# Substitutions in a minibinder against a c-type cytochrome

The target, a c-type cytochrome from a Bacteroidota bacterium: MQKKIKRSFALLTLSITPLLLGKVFTQQPDKVIPDKYTNLKNPLSTDAKNLAAGAKIYKKVCWTCHGDNGKGNGPGAREIKTPVADFNNPVVAGRTDGALFWWISYGGNDMQPYKDVLSKDEIWQIIIYIRKIQNK

The starting minibinder, 92 residues long: SMELSIENLSKLLMEVLFSDEEVVDEEIYRKAQKMILEFVEKKYGKEAAEELKALGFTLEDAGINYINGKLVIFPRKKDKNGEELTLRLEED

This is the structural model for those sequences.
């Protein structure tokens, strides 16, 4: 008499479904800033020219969500699901310039990426202006 | 379909964004501003476009962003109820 074969279904698979759709990858819940960005220093001097250039871009684009004072109260904040960062929040204020550069470049949490529409210098100039908003 | 396209308006707005320095070509601003007013007229009617003009809308003073893949313009002007105006420019 043959013993009944126990089919051990190895159905103990961790069902980790990667988000492979391009339209979904822009809303990654767990973003890790690469160390090379975290350690970057702003290569531009904090002078009147760079500050003015950053201010122009900020007031044209970033203002729409972040507001004139960086509190995340711009009129566009109503258009997105994720709360807009307050630049004076201690967590945000504690970010390095390199971390801010990465966030602006690659976006996330409903913020569009800017690496393909702004030059690196323009992104660094925005950061100079953000630090002025923060009184740094 | 439409005599306007979001693609063409987006191209002009990218020129405005990248030309928004010390010297800005006023003709680029005027072309983009005209296209925005024409889009408002088509979508919301002639009265809406005239009201926006009467409020002193200029693209130079406006904020511009892509939000949820849509072009959105914030004129820095308020409506009759004191609410910040928002121009959601999209094609069907």
């Amino acid at each position: 008499m043959q013993k009944k074969i126990k089919r051990s279904f190895a159905l103990l698979t961790l069902s980790i479904t990667p988000l492979l759709l391009g339209k979904v990858f822009t809303q990654q819940p767990d973003k890790v800033i690469p160390d090379k960005y975290t350690n970057l220093k702003n290569p531009l001097s904090t002078d009147a020219k760079n500050l003015a250039a950053g201010a122009k871009i900020y007031k044209k684009v970033c203002w729409t969500c972040h507001g004139d004072n960086g509190k995340g109260n711009g009129p566009g904040a109503r258009e997105i699901k994720t709360p807009v960062a307050d630049f004076n929040n201690p967590v945000v204020a504690g970010r390095t310039d390199g971390a801010l550069f990465w966030w602006i470049s690659y976006g996330g949490n409903d913020m569009q990426p800017y690496k393909d529409v702004l030059s690196k210098d323009e992104i660094w100039q925005i950061i100079i202006y953000i630090r002025k908003i923060q009184n740094k | 379909s439409m005599e306007l396209s979001i693609e063409n308006l987006s191209k002009l707005l990218m020129e405005v964004l990248f030309s928004d320095e010390e010297v800005v070509d006023e003709e680029i601003y005027r072309k983009a501003q005209k296209m925005i007013l024409e889009f408002v007229e088509k979508k919301y009617g002639k009265e809406a476009a005239e009201e926006l003009k009467a409020l002193g809308f200029t693209l130079e003073d406006a904020g511009i962003n892509y939000i949820n893949g849509k072009l959105v313009i914030f004129p820095r002007k308020k409506d009759k109820n004191g609410e910040e105006l928002t121009l959601r420019l999209e094609e069907d």

The site on the target included a helical stretch bearing K56, I57, K60, V61, W63 and T64. Around it lay acidic D68, the segment from P75 to I80, and a loop carrying Q112, Y114, V117 and L118. All structures and effects on binding were computed rather than measured. Each mutant of the binder was made from the running best and compared with it.

## I to F at position 67

Phenylalanine replaced I67, which lay in the binder's first strand against target E79. The mutant ranked worse. The ring reached target C65 and I80 as well as E79, but the binder shifted and lost contacts with target K60 and V117, suggesting that the added bulk disturbed the fit elsewhere.

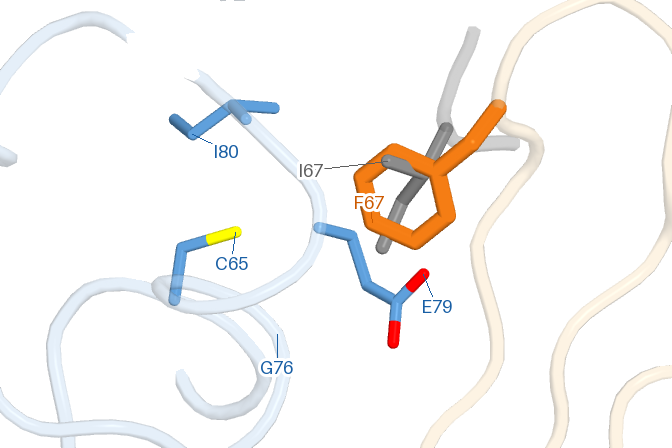
I to F at position 67, with the old side chain gray, the new one orange, and target C65, G76, E79 and I80 blue. Each close-up shows one of several predicted models, with close polar atoms joined by dashes; the text counts only contacts that most of the models share.

## I to Y at position 64

In the same strand, I64 rested against target K60 and shared a backbone hydrogen bond with it. Tyrosine here was predicted to be advantageous, and the mutant became the running best. The pose shifted and Y64 retained only the backbone bond, so the contacts did not explain the gain.

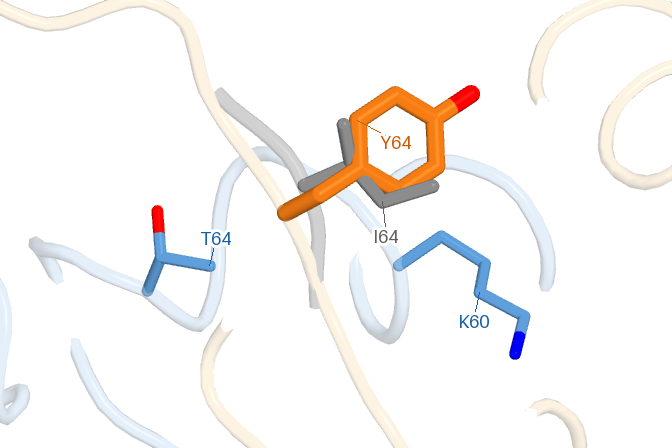
I to Y at position 64, with target K60 and T64.

## E to Y at position 60

Binder loop residue E60, joined to target K60 by a backbone hydrogen bond, became tyrosine. The substitution was predicted to be neutral and was not kept. The bond survived a shift in pose, as might be expected of a main-chain contact.

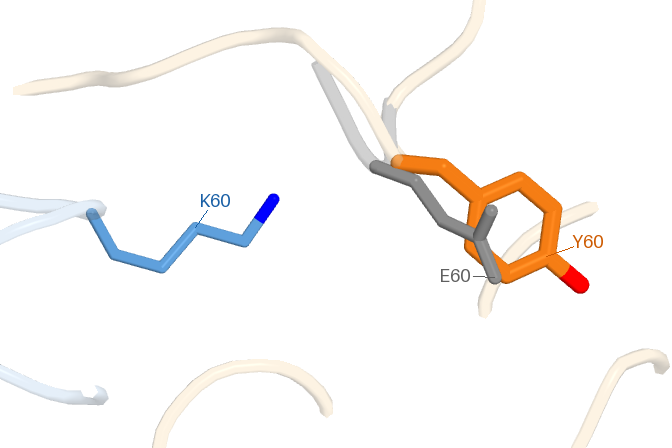
E to Y at position 60, beside target K60.

## D to Q at position 61 and T to V at position 86

Two binder loop residues changed together: D61, which grazed target K60, and T86, which grazed target E79. The pair came out ahead in the prediction and was carried forward. Q61 remained marginal, while V86 lightly brushed target P75, R78 and E79. These faint contacts offered no clear cause, and neither substitution could be credited alone.

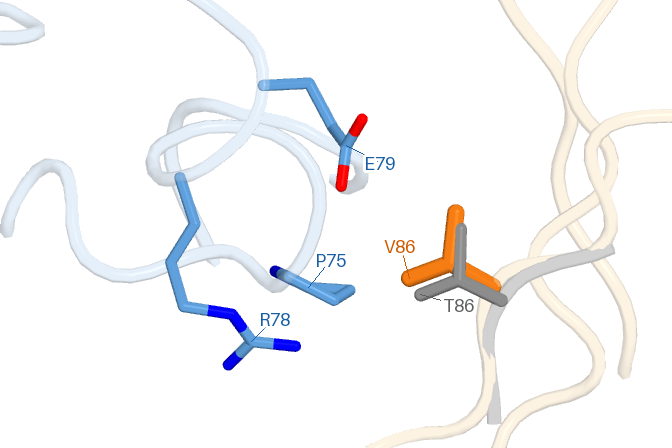
T to V at position 86, with target P75, R78 and E79.

## N to I at position 65

Isoleucine replaced N65, a first-strand residue hydrogen-bonded to target T64, Q112, Y114 and the backbone of V61. This was predicted to destabilize the complex severely. In a shifted pose, I65 lay against target T64, C65, G76 and E79. Nonpolar contact was apparently a poor exchange for the amide's hydrogen bonds.

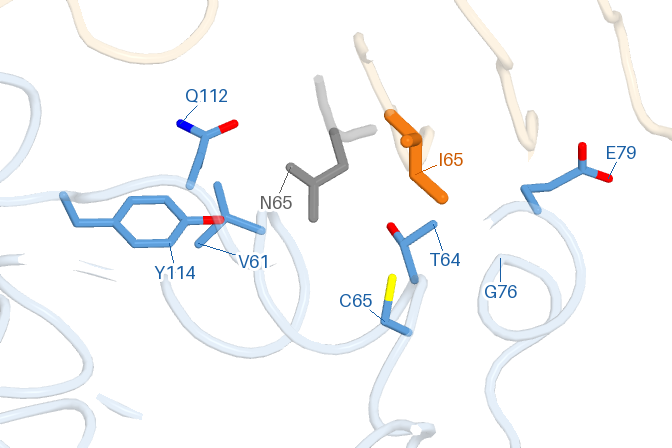
N to I at position 65, with target V61, T64, C65, G76, E79, Q112 and Y114.

## A to D at position 62

Binder loop residue A62, which had a backbone hydrogen bond to target K60, became aspartate. The mutant came out behind in the prediction. D62 added a salt bridge to that lysine, but the binder moved, its E60 lost a backbone bond there, and its L17 left target V61. The ion pair seemed to cost more than it supplied.

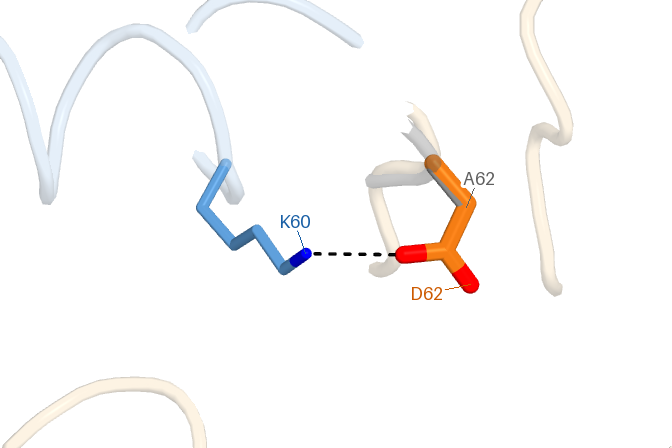
A to D at position 62, beside target K60.

## Y to W at position 66 and R to G at position 76

Before this double substitution, first-strand Y66 only skimmed target Q112, while the binder's loop residue R76 leaned on target W63 and formed a salt bridge with target D68. The mutant ranked far worse. The pose changed, W66 stayed peripheral, and G76 made no lasting contact. Losing the arginine was the likelier cause, although this mutant could not separate the two.

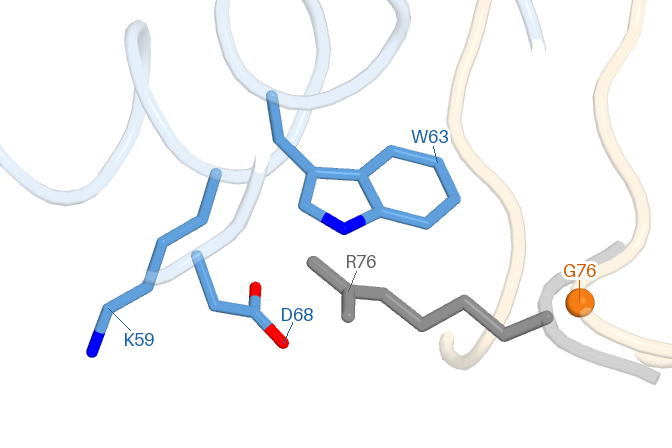
R to G at position 76, with target K59, W63 and D68.

## N to K at position 68

Lysine replaced binder loop residue N68, by then scarcely in contact with target E79. The ranking was essentially unchanged, and the running best stood. K68 remained just as peripheral and formed no salt bridge, which probably explained why its complementary charge brought nothing.

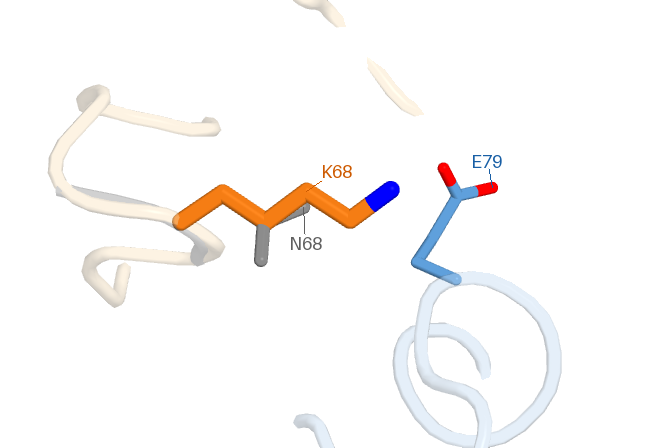
N to K at position 68, near target E79.

## E to R at position 84

This substitution reversed the charge of binder loop residue E84, which touched target P75 and had a backbone hydrogen bond to target R78. It was predicted to be very damaging. R84 reached target W63 and P75 but lost the bond. A positive side chain may have been unwelcome near the target's own arginine.

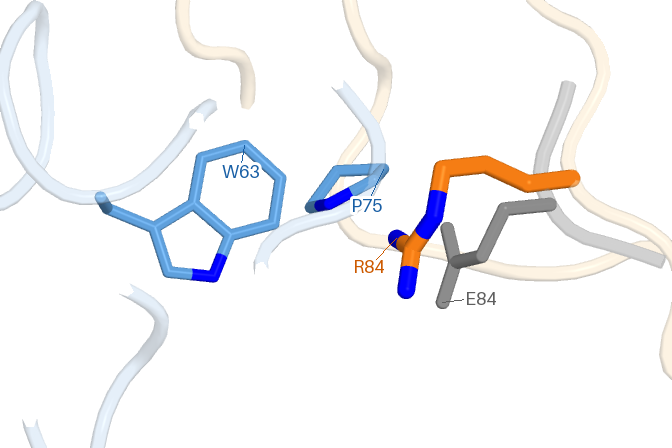
E to R at position 84, with target W63 and P75.

## F to S at position 74

Serine replaced F74, whose ring projected from the binder's second strand onto target W63, T64, P75 and G76. The mutant fell far behind in the prediction and could not be placed reliably on the target. A small hydroxyl side chain presumably left bare the surface that the ring had covered.

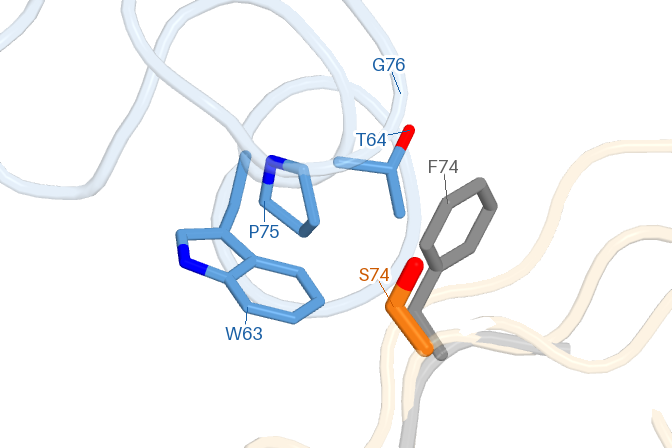
F to S at position 74, laid onto the earlier pose, with target W63, T64, P75 and G76.

## I to H at position 67

First-strand I67, still against target E79, became histidine. This mutant ranked far worse. H67 met target Q112 instead, the pose shifted, and binder N65 lost its hydrogen bond to that glutamine. Since phenylalanine had also displaced the binder, the position appeared to suit a branched aliphatic side chain better than a ring.

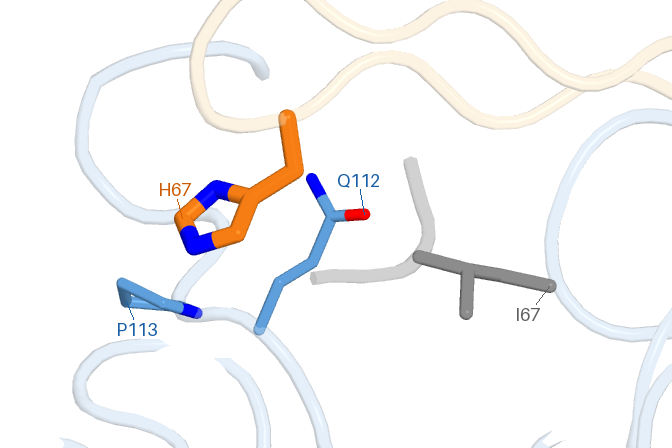
I to H at position 67, with target Q112 and P113.

## F to Q at position 18

Glutamine replaced F18, which extended from the binder's first helix to target I57, L118 and E122. The substitution was predicted to stabilize the complex and joined the running best. Q18 merely brushed target V117, while binder Y64 gained contact with target K60. Removing the ring may have let the neighboring interface settle, since Q18's own contacts hardly accounted for the gain.

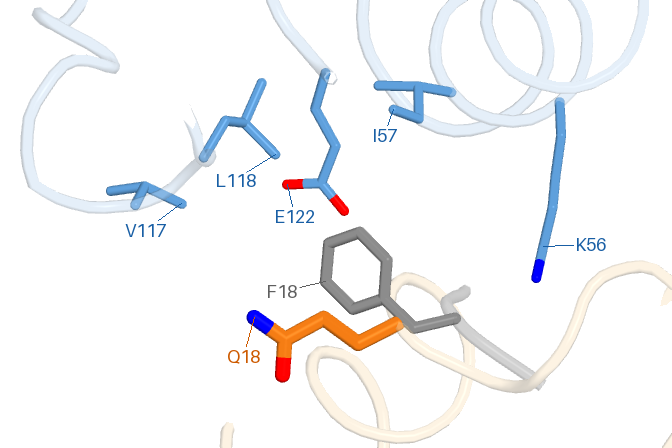
F to Q at position 18, with target K56, I57, V117, L118 and E122.

## L to A at position 17

In the same helix, L17 nestled among target I57, K60 and V61. Shortening it to alanine was predicted to be damaging. A17 reached only K60, and new contacts from binder Q18 to target V117, L118 and E122 apparently failed to offset the lost hydrophobic packing.

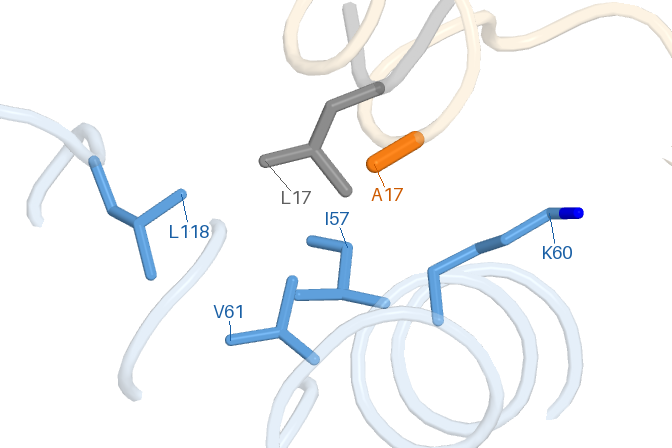
L to A at position 17, with target I57, K60, V61 and L118.

## V to I at position 16 and L to F at position 17

Two first-helix residues were enlarged: V16, which had a backbone hydrogen bond to target K56, and L17, seated on target I57, K60 and V61. The prediction put this mutant far behind. F17 kept leucine's partners and added target L118, but the binder shifted, and both its I16 and its S19 lacked the former backbone bonds to K56. Extra bulk may have displaced the helix, though the pair alone could not show which substitution was responsible.

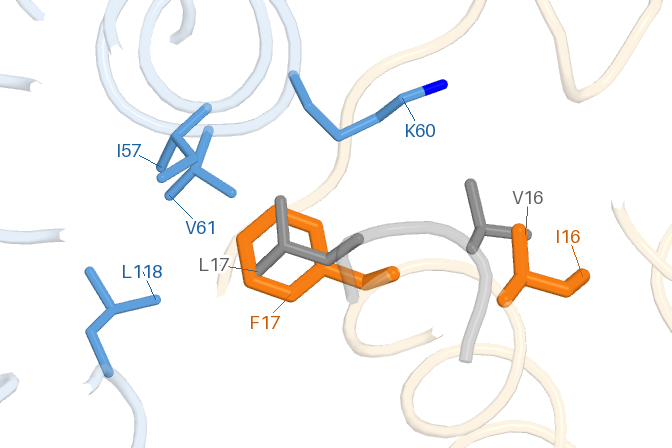
V to I at position 16 and L to F at position 17, with target I57, K60, V61 and L118.

## N to D at position 65

Aspartate replaced binder N65, then hydrogen-bonded to target T64, Q112 and the backbone of V61. The mutant ranked far worse, and no dependable pose emerged. Aspartate matches asparagine in size but is charged and, like isoleucine, has no side-chain donor for a backbone carbonyl. Both results pointed to a need for the amide.

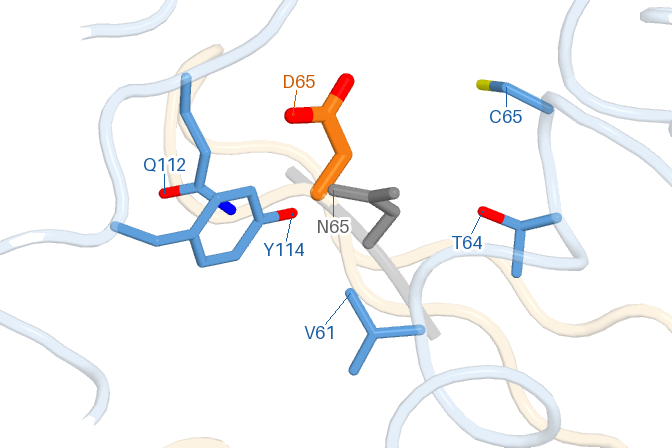
N to D at position 65, laid onto the earlier pose, with target V61, T64, C65, Q112 and Y114.

## G to I at position 63

First-strand G63, in only glancing contact with target K60, W63 and T64, became isoleucine. A large destabilization was predicted, and the binder's placement became uncertain. Glycine had probably allowed the strand to approach where a branched side chain had no room.

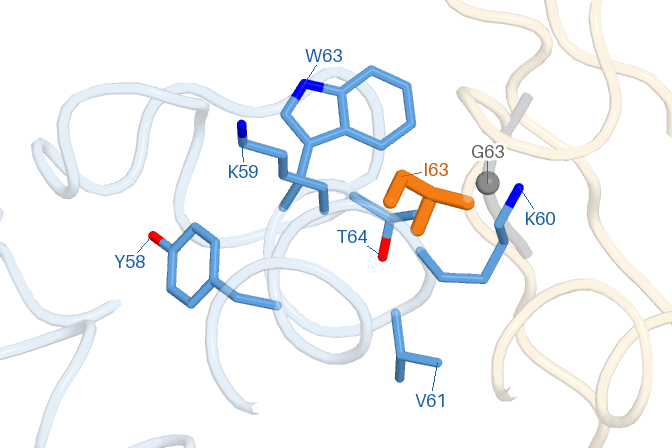
G to I at position 63, laid onto the earlier pose, with target Y58, K59, K60, V61, W63 and T64.

## R to T at position 76

Threonine replaced binder R76, the loop partner of target W63 and D68. The mutant ranked worse. T76 still touched W63, but the salt bridge vanished and binder E84 parted from target P75. Arginine's charge and reach therefore seemed to matter.

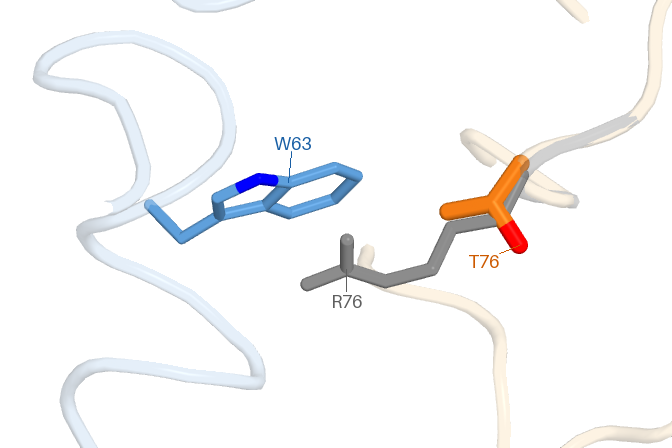
R to T at position 76, beside target W63.

## V to I at position 16

First-helix V16, with its backbone bond to target K56, became isoleucine on its own. The substitution was predicted to be tolerated, without gain, and was not retained. I16 preserved the bond. By inference, the earlier double mutant had suffered from phenylalanine at position 17, alone or in combination.

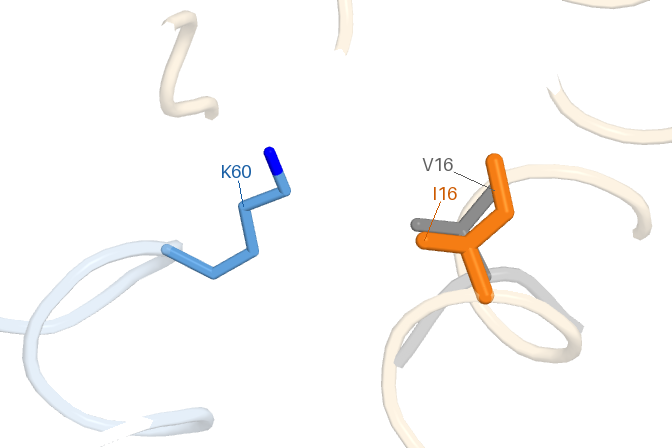
V to I at position 16, with target K60.

## R to L at position 76

Leucine took the place of binder R76, which spanned target W63 and D68. The predicted damage was severe. Like threonine, L76 kept contact with W63 without pairing with D68. Every replacement here had lost the salt bridge, making it the likely common cause, although the contacts did not explain why leucine fared worse than threonine.

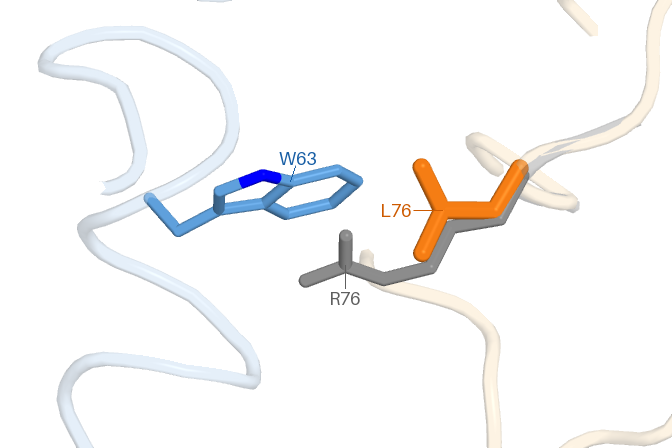
R to L at position 76, beside target W63.

## The final design

The best design overall: SMELSIENLSKLLMEVLQSDEEVVDEEIYRKAQKMILEFVEKKYGKEAAEELKALGFTLEQAGYNYINGKLVIFPRKKDKNGEELVLRLEED

It carried F to Q at position 18, D to Q at position 61, I to Y at position 64 and T to V at position 86. It ranked far better than the starting design, and its interface was predicted with confidence.

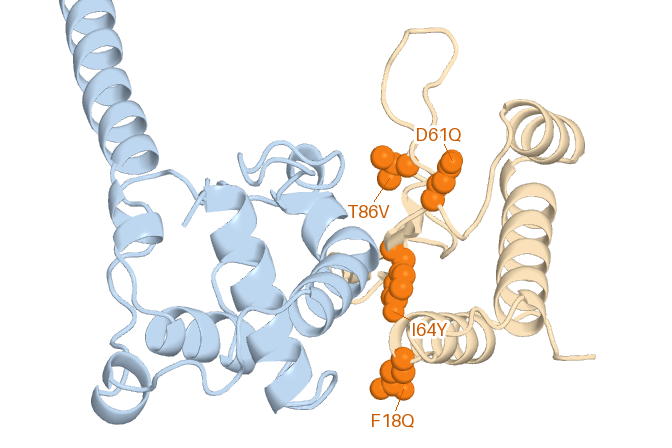
The whole final complex, with the target pale blue, the binder pale orange, and side chains that differ from the start as orange spheres.

## What the predictions favored

The predictions favored a binder that held target K60 through backbone hydrogen bonds from positions 59, 60, 62 and 64, with glycine at 63. Tyrosine was preferred to isoleucine at 64, where it finally lay against target K60 and V61. Position 65 called for asparagine's neutral amide, bonded to target V61, T64 and Q112, and position 74 for a ring covering target W63, T64, P75 and G76.

Around this center, the favored binder had arginine at 76 to reach target D68, leucine at 17 against target I57, K60 and V61, and isoleucine at 67 beside target E79. Glutamine outranked phenylalanine at 18, and Q61 and V86 helped as a pair.

The substitutions to avoid in the binder were bulk at 63, rings at 67 and probably 17, small side chains at 17 or 74, aspartate at 62, arginine at 84, and loss of the amide at 65 or the charge at 76. New contacts, even a salt bridge, repeatedly brought no predicted benefit when established hydrogen bonds were lost along the way.